# Covering a nonpolar face and a strand edge on a psyllid dehydrogenase

This site posed a mixed chemical problem. Nonpolar side chains on the target's helices and strands offered a surface to bury, but histidines and lysines bordered it, and the backbone along one strand edge needed hydrogen-bond partners. The target was 11-beta-hydroxysteroid dehydrogenase-like 2 from Psyllidae, possibly a single domain of it, and the binder was a 70-residue minibinder.

Target sequence: MNFTGKVILVTGASSGIGAATALHLAKLDAKLAITGRNVEQLNKVSESCQSVSKNKPLVIQADLTSEEDTKRIIDTVVKHYQKLNVLVNNAGMLLVLSMSNHGYLHIYARIDLFNI

Starting binder: MSELTEEELYELVLDLLIELKKEFPNARQLVEIFSDDSDPKIIGKFSGSAEEVLKKVSEAYEEFKKKKKQ

Predicted complex (target, then binder):
């Protein structure tokens, strides 16, 4: 199975679970956006994804506790990919997903992950 | 205009949940599934362990398929 043509945003992607999720989805041909605070680690994750996929992830450095940054993340994804299909929200970070009638946002699923 | 049927939405979400359970079997999850619409609505909301969520979503998909046959 694969996610060809699906746009997936992974939050907390510079960390263990988030980074591993991004890499796994890259192997399945997803169009990725990855976000977190540590841009150096995000770039390393991006390089790993590019080693297993023709798709280059969209890298967004952001503070996920900031409402302004949360809005900027969504706008950046939609501007770049023209849609957002899946949000994978790593545990310990909160996103306020602002849903509005843009005609571009074809969201199918939101998955919040909580590491115990 | 919708790009996916509700059946296709369930199948895509189930595929993702299967992969997440393989990699993170101990993670707890909250999953919301939306209609593929310019004004999306929540058509399913599921919580629990990776195993519990996968089971709940699978059951919801089977129930959806039964209703469609009727």
């Amino acid at each position: 199975m694969n996610f060809t043509g699906k746009v997936i945003l992974v939050t907390g992607a510079s960390s263990g679970i988030g980074a591993a999720t991004a890499l796994h989805l890259a192997k399945l041909d997803a169009k990725l956006a990855i976000t977190g605070r540590n841009v150096e680690q995000l770039n390393k994750v991006s390089e790993s994804c590019q080693s297993v996929s023709k798709n280059k992830p969209l890298v967004i450095q952001a503070d996920l506790t900031s409402e302004e940054d949360t809005k900027r993340i969504i706008d950046t994804v939609v501007k770049h990919y023209q849609k957002l299909n899946v949000l994978v929200n790593n545990a310990g970070m909160l996103l306020v997903l602002s849903m509005s009638n843009h005609g571009y946002l074809h969201i199918y699923a939101r998955i919040d992950l909580f590491n115990i | 205009m919708s790009e996916l049927t509700e059946e296709e939405l369930y199948e895509l979400v189930l595929d993702l949940l299967i992969e997440l359970k393989k990699e993170f079997p101990n993670a707890r999850q909250l999953v919301e599934i939306f209609s593929d619409d310019s004004d999306p609505k929540i058509i399913g909301k599921f919580s629990g362990s990776a195993e519990e969520v996968l089971k709940k979503v699978s059951e919801a998909y089977e129930e959806f398929k039964k209703k469609k046959k009727q």

All structures and binding changes here were computed predictions, not laboratory measurements.

The starting binder laid its first helix across target Phe3, His24 and Ile111, and paired its first strand with the target backbone from Tyr108 to Phe114. Each trial altered the template, meaning the best design up to that point, and was compared with it.

## The loop after the helix and the paired strand

When F24I was introduced into the starting template, predicted binding improved. Binder Phe24, in the loop after the helix, had rested against target Ile17, Ala20 and Thr21. Isoleucine kept Ile17 and reached target Leu113, while binder Leu16 gained target Val86 and binder Glu23 formed a hydrogen bond to target His24. The smaller, branched side chain may have fitted better between the target's helix and strand. F24I was carried forward.

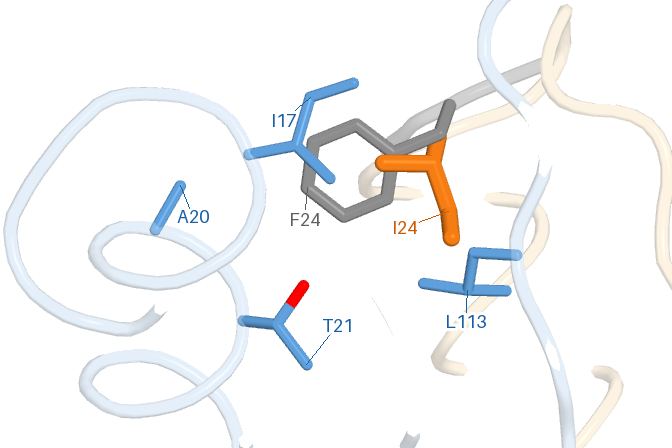
F24I beside target Ile17, Ala20, Thr21 and Leu113, with the old side chain gray, the new one orange and target residues blue. In every panel, a dashed line is a polar contact in that particular model; some don't hold up in repeat predictions, and the text doesn't count them.

The modelled affinity of the I33M and D36Y variant, set against the template, came out ahead. At the end of the binder strand, Asp36 had only grazed target His106 and Tyr108. Tyrosine lay against both and His102, and its backbone hydrogen-bonded to that of His106. Binder position 33 stayed peripheral. The binder shifted, its Glu3 trading a salt bridge with target Lys83 for a hydrogen bond to His106. Longer strand pairing may have helped, though neither change was tested alone. Both entered the template.

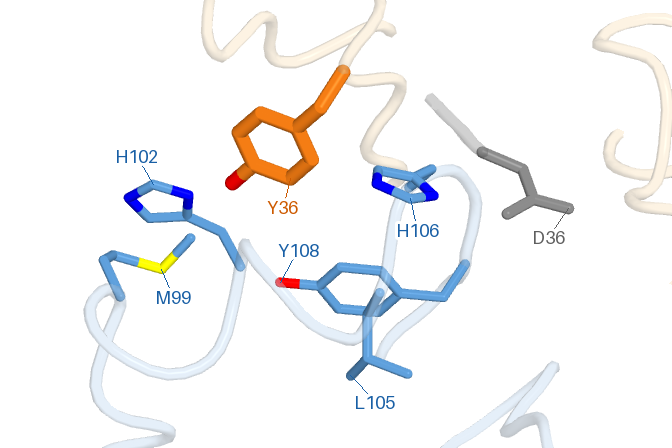
D36Y with target His102, His106 and Tyr108, the old binder laid onto the new pose.

Predicted binding after L9M, E19A and F34H was greatly reduced. In the binder helix, Glu19 had hydrogen-bonded to target His24 and touched target Met1, Phe3 and Leu28; alanine merely touched His24. Binder Met9 lost target Ile107, whereas His34 in the binder strand preserved the contacts with target Tyr108. The losses pointed toward the helix without singling out a change.

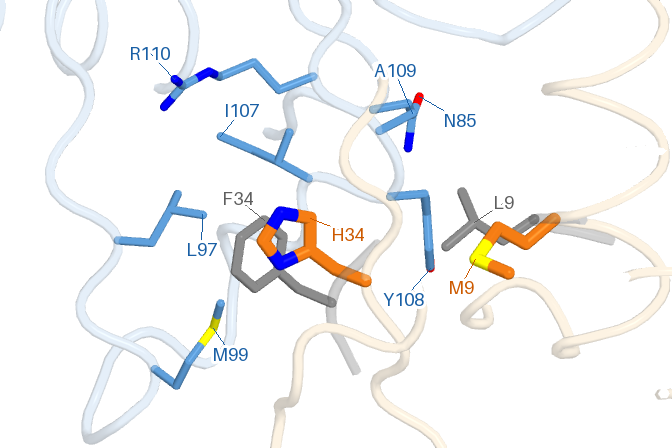
F34H and L9M near target Ile107, Tyr108, Ala109 and Arg110.

Owing to E19P and M33W, the modelled complex weakened sharply. Binder Trp33 leaned on target Ala109, which methionine had only brushed, but binder Pro19 gave up the hydrogen bond to target His24 and the contacts with target Met1, Phe3 and Leu28. Proline lacks a backbone amide hydrogen and may also have distorted the helix.

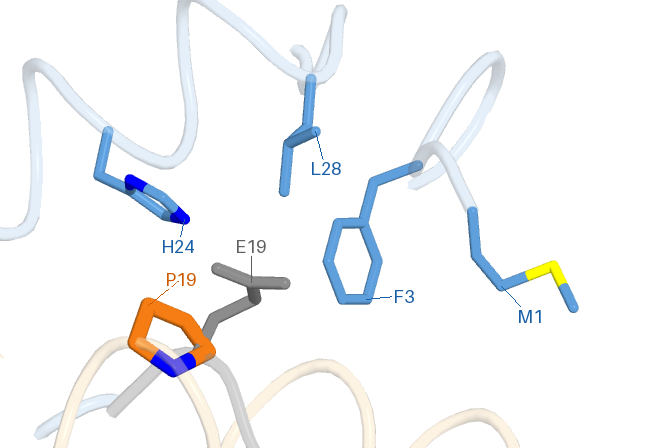
E19P with target Met1, Phe3, His24 and Leu28.

## The middle of the strand and the helix beside it

With E6L and V31Q, the binder's predicted affinity fell steeply. Binder Glu6, early in the helix, had hardly reached target Ile107, while Val31 in the strand had sat against target Ile111. The variant could not be placed reliably, so its contacts were unknown. A polar amide beside Ile111 was a plausible liability.

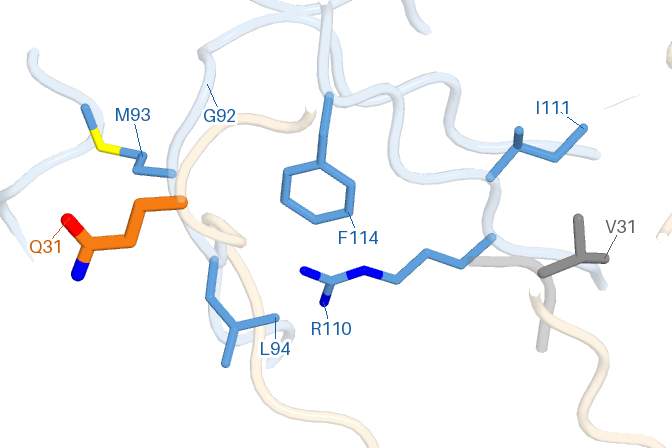
V31Q near target Arg110, Ile111 and Phe114, the variant laid onto the earlier design's pose.

When E23S and V31W were introduced into the template, computed binding declined markedly. Serine lacked the reach that had brought binder Glu23 against target His24. Binder Trp31 still met target Ile111, but the binder moved and its Glu3 lost target His106. Either the shortened helix side chain or the bulky indole could have prompted the move.

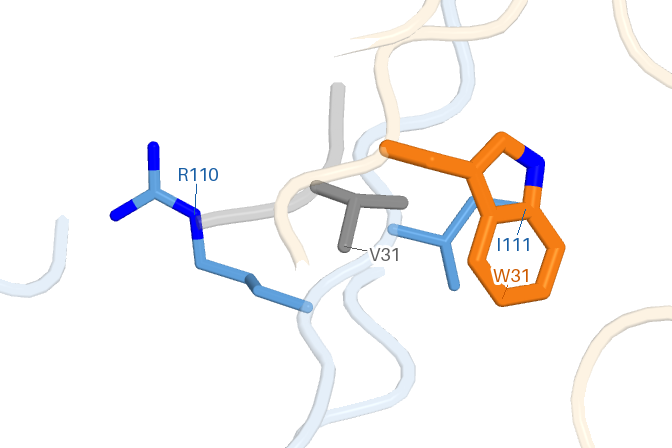
V31W beside target Arg110 and Ile111.

The predicted affinity of the L9Y, E19R and L30A variant came out far behind the template's. In a shifted pose, binder Tyr9 lost target Ile107 and Tyr108, and binder Arg19 touched target His24 without the former hydrogen bond. Binder Ala30 no longer paired with the backbone of target Asp112. Helix and strand had both loosened, so the cost could not be assigned to one change.

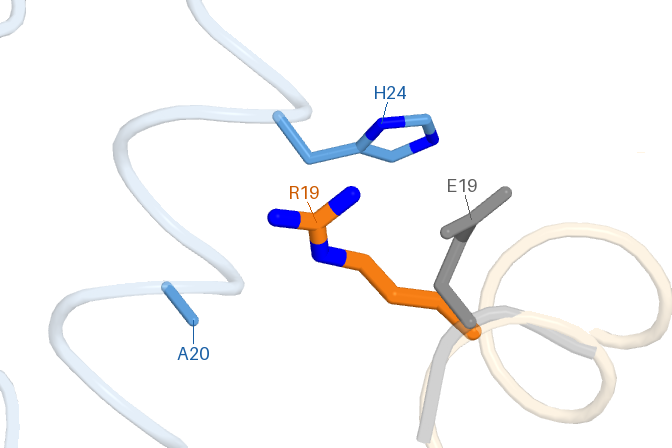
E19R with target Ala20 and His24, the old binder laid onto the new pose.

Binding after Q29Y, F34V and Y36D, all in the binder strand, was predicted to improve. Gln29 had touched only target Leu113; tyrosine also covered target Ile111, possibly burying more nonpolar surface. Binder Val34, a residue type well suited to strands, kept the backbone bond and packing with target Tyr108. The restored binder Asp36 gave up target His102 and Tyr108, but retained the backbone bond to His106 and added a further hydrogen bond to it, so that pairing did not require tyrosine. All three changes entered the template, their separate shares unknown.

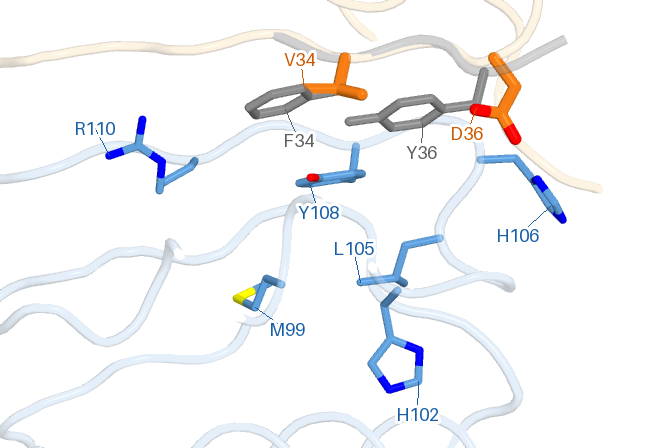
Y36D and F34V with target His102, His106, Tyr108 and Arg110.

Owing to L9K, E23I and L30K, the computed complex weakened. Binder Lys9 lost target Ile107, and binder Lys30 lost target Phe114 while keeping its backbone bond to Asp112. Binder Ile23 spread across target Ala20, Thr21 and His24 but could not hydrogen-bond to the histidine. The backbone bond from binder Asp36 to target His106 also disappeared. Replacing leucines with charged residues beside nonpolar partners probably contributed.

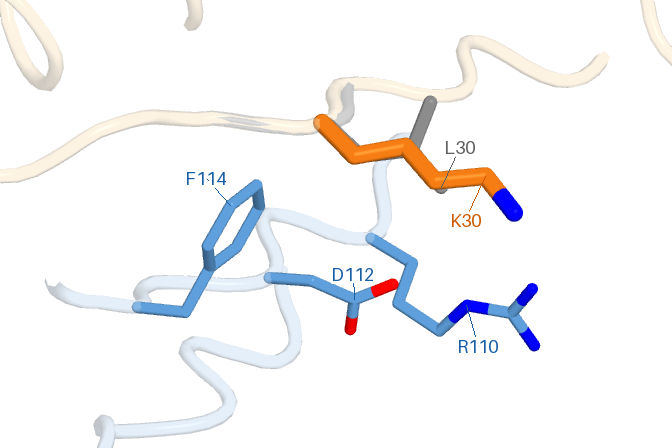
L30K with target Arg110, Asp112 and Phe114.

## The helix face and the N-terminal loop

With E19M alone, the expected affinity for the target fell. Methionine found target Leu25 but abandoned glutamate's contacts with target Met1, Phe3 and Leu28 and its hydrogen bond to His24. This isolated change suggested that binder Glu19 suited the site through both its carbon chain and its polar tip, consistent with the earlier alanine, proline and arginine variants.

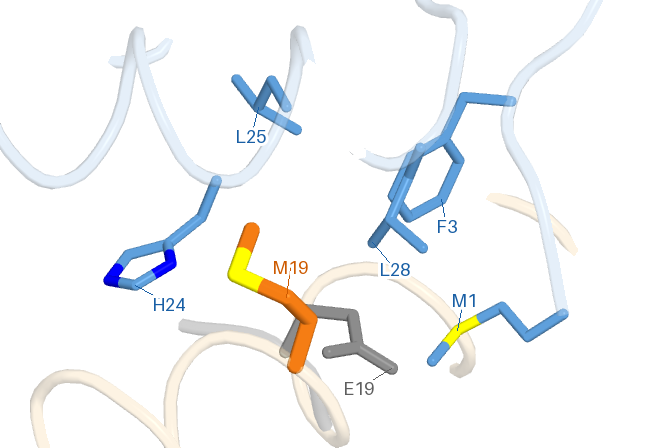
E19M among target Met1, Phe3, His24, Leu25 and Leu28.

When E23I, I24L and V34L were introduced, predicted binding held about steady. Binder Ile23 touched target His24 without a hydrogen bond, binder Leu24 kept target Ile17 and Leu113 but not Ile116, and binder Leu34 met target Tyr108 as valine had. The hydrogen bond at binder position 23 thus seemed dispensable here, although a new one from binder Ser35 to the backbone of target His106 may have compensated. The template was unchanged.

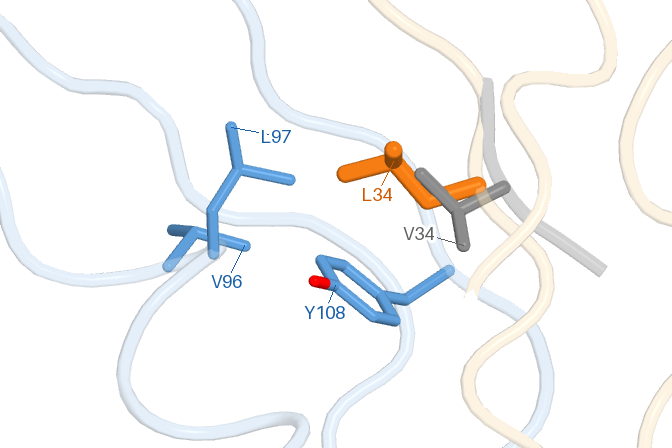
V34L with target Val96, Leu97 and Tyr108.

The modelled affinity of the L4K and E19G variant, set against the template, came out far behind. In the binder's N-terminal loop, Leu4 had nestled against target Lys6 and Asn85; lysine found no lasting partner, perhaps repelled by Lys6. Binder Gly19 only grazed target His24, and the pose shifted. Glycine removed the side chain's contacts and may have destabilized the helix as well.

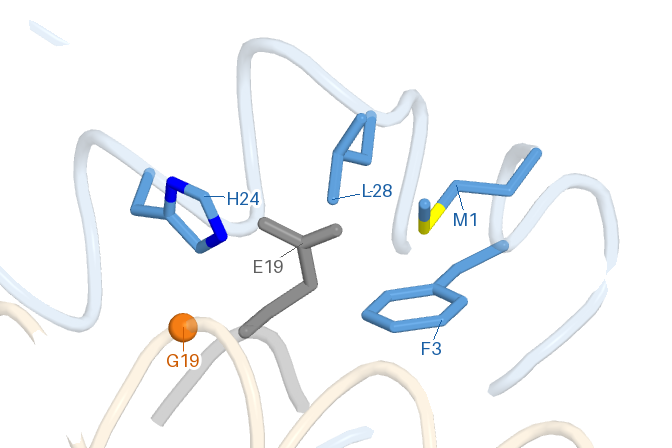
E19G with target Met1, Phe3, His24 and Leu28.

Computed binding after M1L, L16M and L17I was essentially unchanged. In the binder helix, Met16 reached the same target residues as leucine (Phe3, Ile8, Leu25, Val86 and Ile111), and binder Ile17 kept target Ile111. At the binder's tip, Leu1 settled against target Gln82, previously just brushed. The nonpolar face appeared to accept similarly sized substitutes, but none was carried forward.

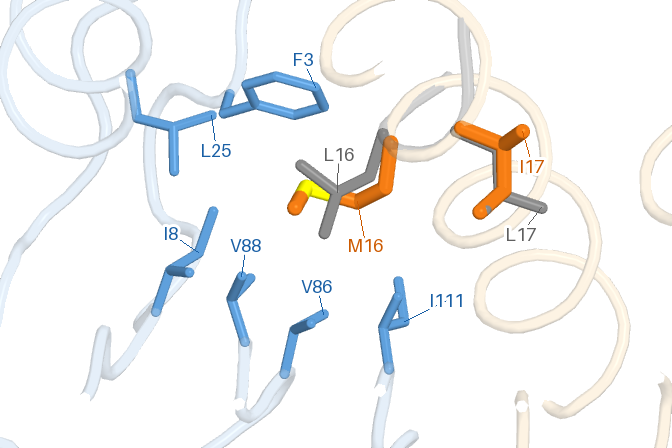
L16M and L17I against target Phe3, Ile8, Leu25, Val86, Val88 and Ile111.

Owing to L12E and S35F, the predicted complex weakened greatly. In the helix, binder Glu12 formed a salt bridge with target Lys6 but lost leucine's contacts with target Phe3 and Val86. In the strand, binder Phe35 lost serine's contact with target Ile107, and the binder moved. The new charge pair apparently did not repay the lost packing.

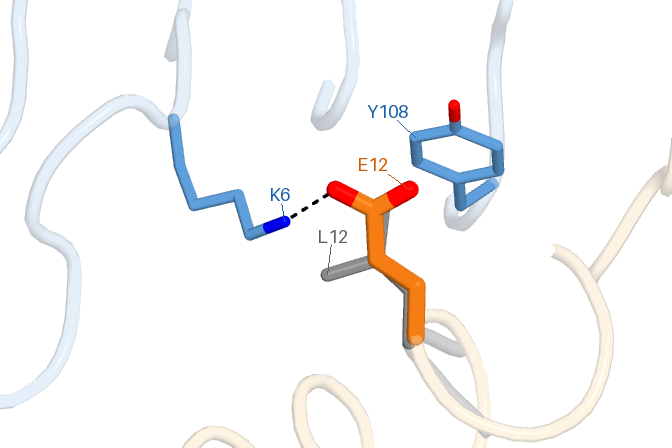
L12E with target Lys6 and Tyr108, the old binder laid onto the new pose.

With L4I and E23A, modelled affinity fell sharply. Binder Ile4 left target Lys6 and Asn85 for Tyr108, and binder Ala23 touched target His24 without a hydrogen bond. Binder Leu9, Leu12 and Leu16 each lost some nonpolar contact. Since an Ile23 variant had tolerated losing that hydrogen bond, alanine's small size or the rearranged loop seemed a likelier cause.

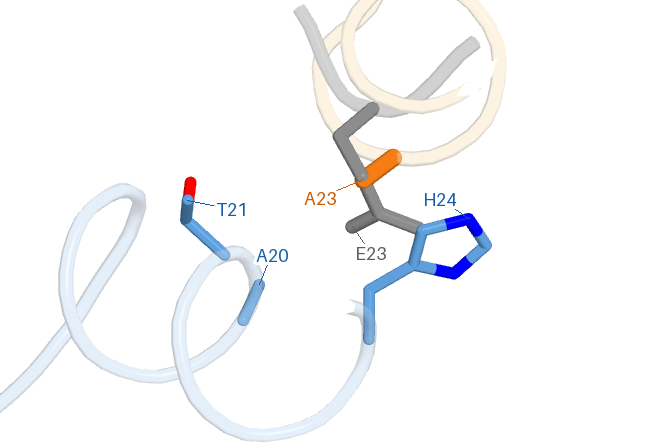
E23A beside target Ala20, Thr21 and His24.

## The nonpolar side of the target strand

When M1L and V31W were introduced into the template, predicted binding declined steeply. Binder Trp31 lay against target Ala109 instead of Ile111, and binder Leu1 lost methionine's faint contact with target Tyr81 and Gln82. M1L had been tolerated in another combination, whereas both Trp31 variants fared badly, suggesting that the indole was too large for this position.

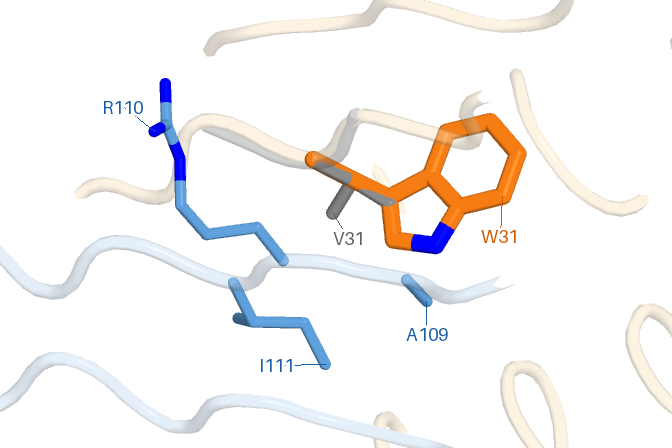
V31W with target Ala109, Arg110 and Ile111.

The computed affinity of the L20V and A27V variant came out far behind the template's. Binder Val27, in the loop, made firmer contact than alanine had, meeting target Leu113 and Phe114. In the helix, however, binder Leu20 had pressed against target Val88 and Ile111, and valine only skimmed target Thr21 and Val88. Its shorter reach may have outweighed any gain in the loop, though the changes were not separated.

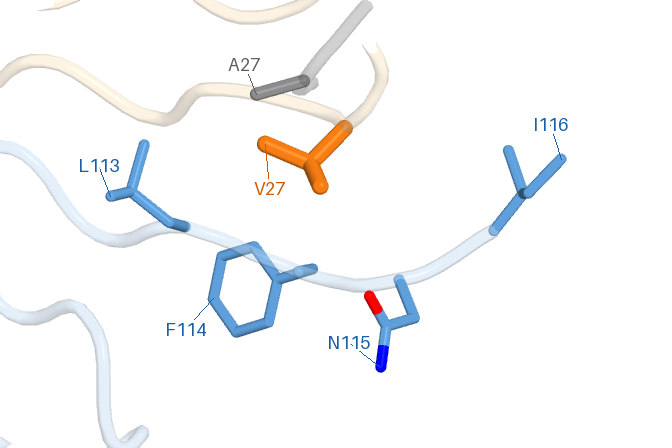
A27V with target Leu113, Phe114, Asn115 and Ile116.

## The interface as a whole

The best design was the template established by Q29Y, F34V and Y36D. It differed from the start by F24I, Q29Y, I33M and F34V, and was predicted to bind far better, with a confidently modelled interface.

Final binder: MSELTEEELYELVLDLLIELKKEIPNARYLVEMVSDDSDPKIIGKFSGSAEEVLKKVSEAYEEFKKKKKQ

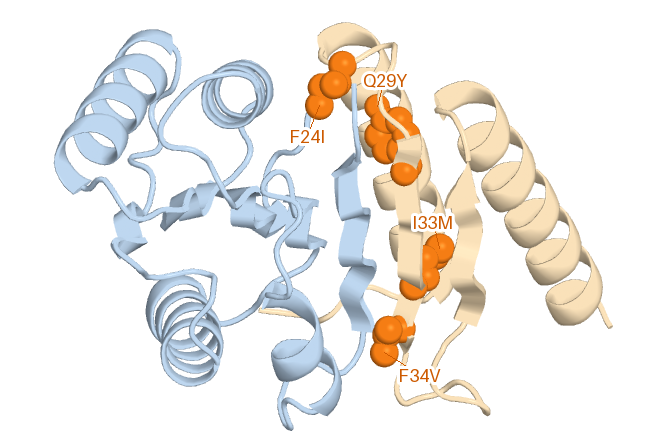
The final complex, with the target pale blue, the binder pale orange and side chains that differ from the start as orange spheres.

The predictions favored a binder strand whose positions 28, 30, 32, 34 and 36 paired with the target backbone from Phe114 back to His106. Around target Ile111 and Leu113, they favored an aliphatic residue at binder position 24, tyrosine at 29 and compact valine at 31. Binder leucines at 4, 9, 12, 16, 20 and 30 supplied much of the remaining nonpolar cover, with methionine tolerated at 16, and position 34 accepted valine or leucine. Among polar residues, binder Glu19 facing target His24 had the strongest support.

Only F24I and E19M were tested alone, so the other preferences were less certain. Within that limit, the predictions favored keeping binder Glu19 and avoiding charges in place of the interface leucines, bulky or polar residues at 31, and shorter side chains at 20 and 23.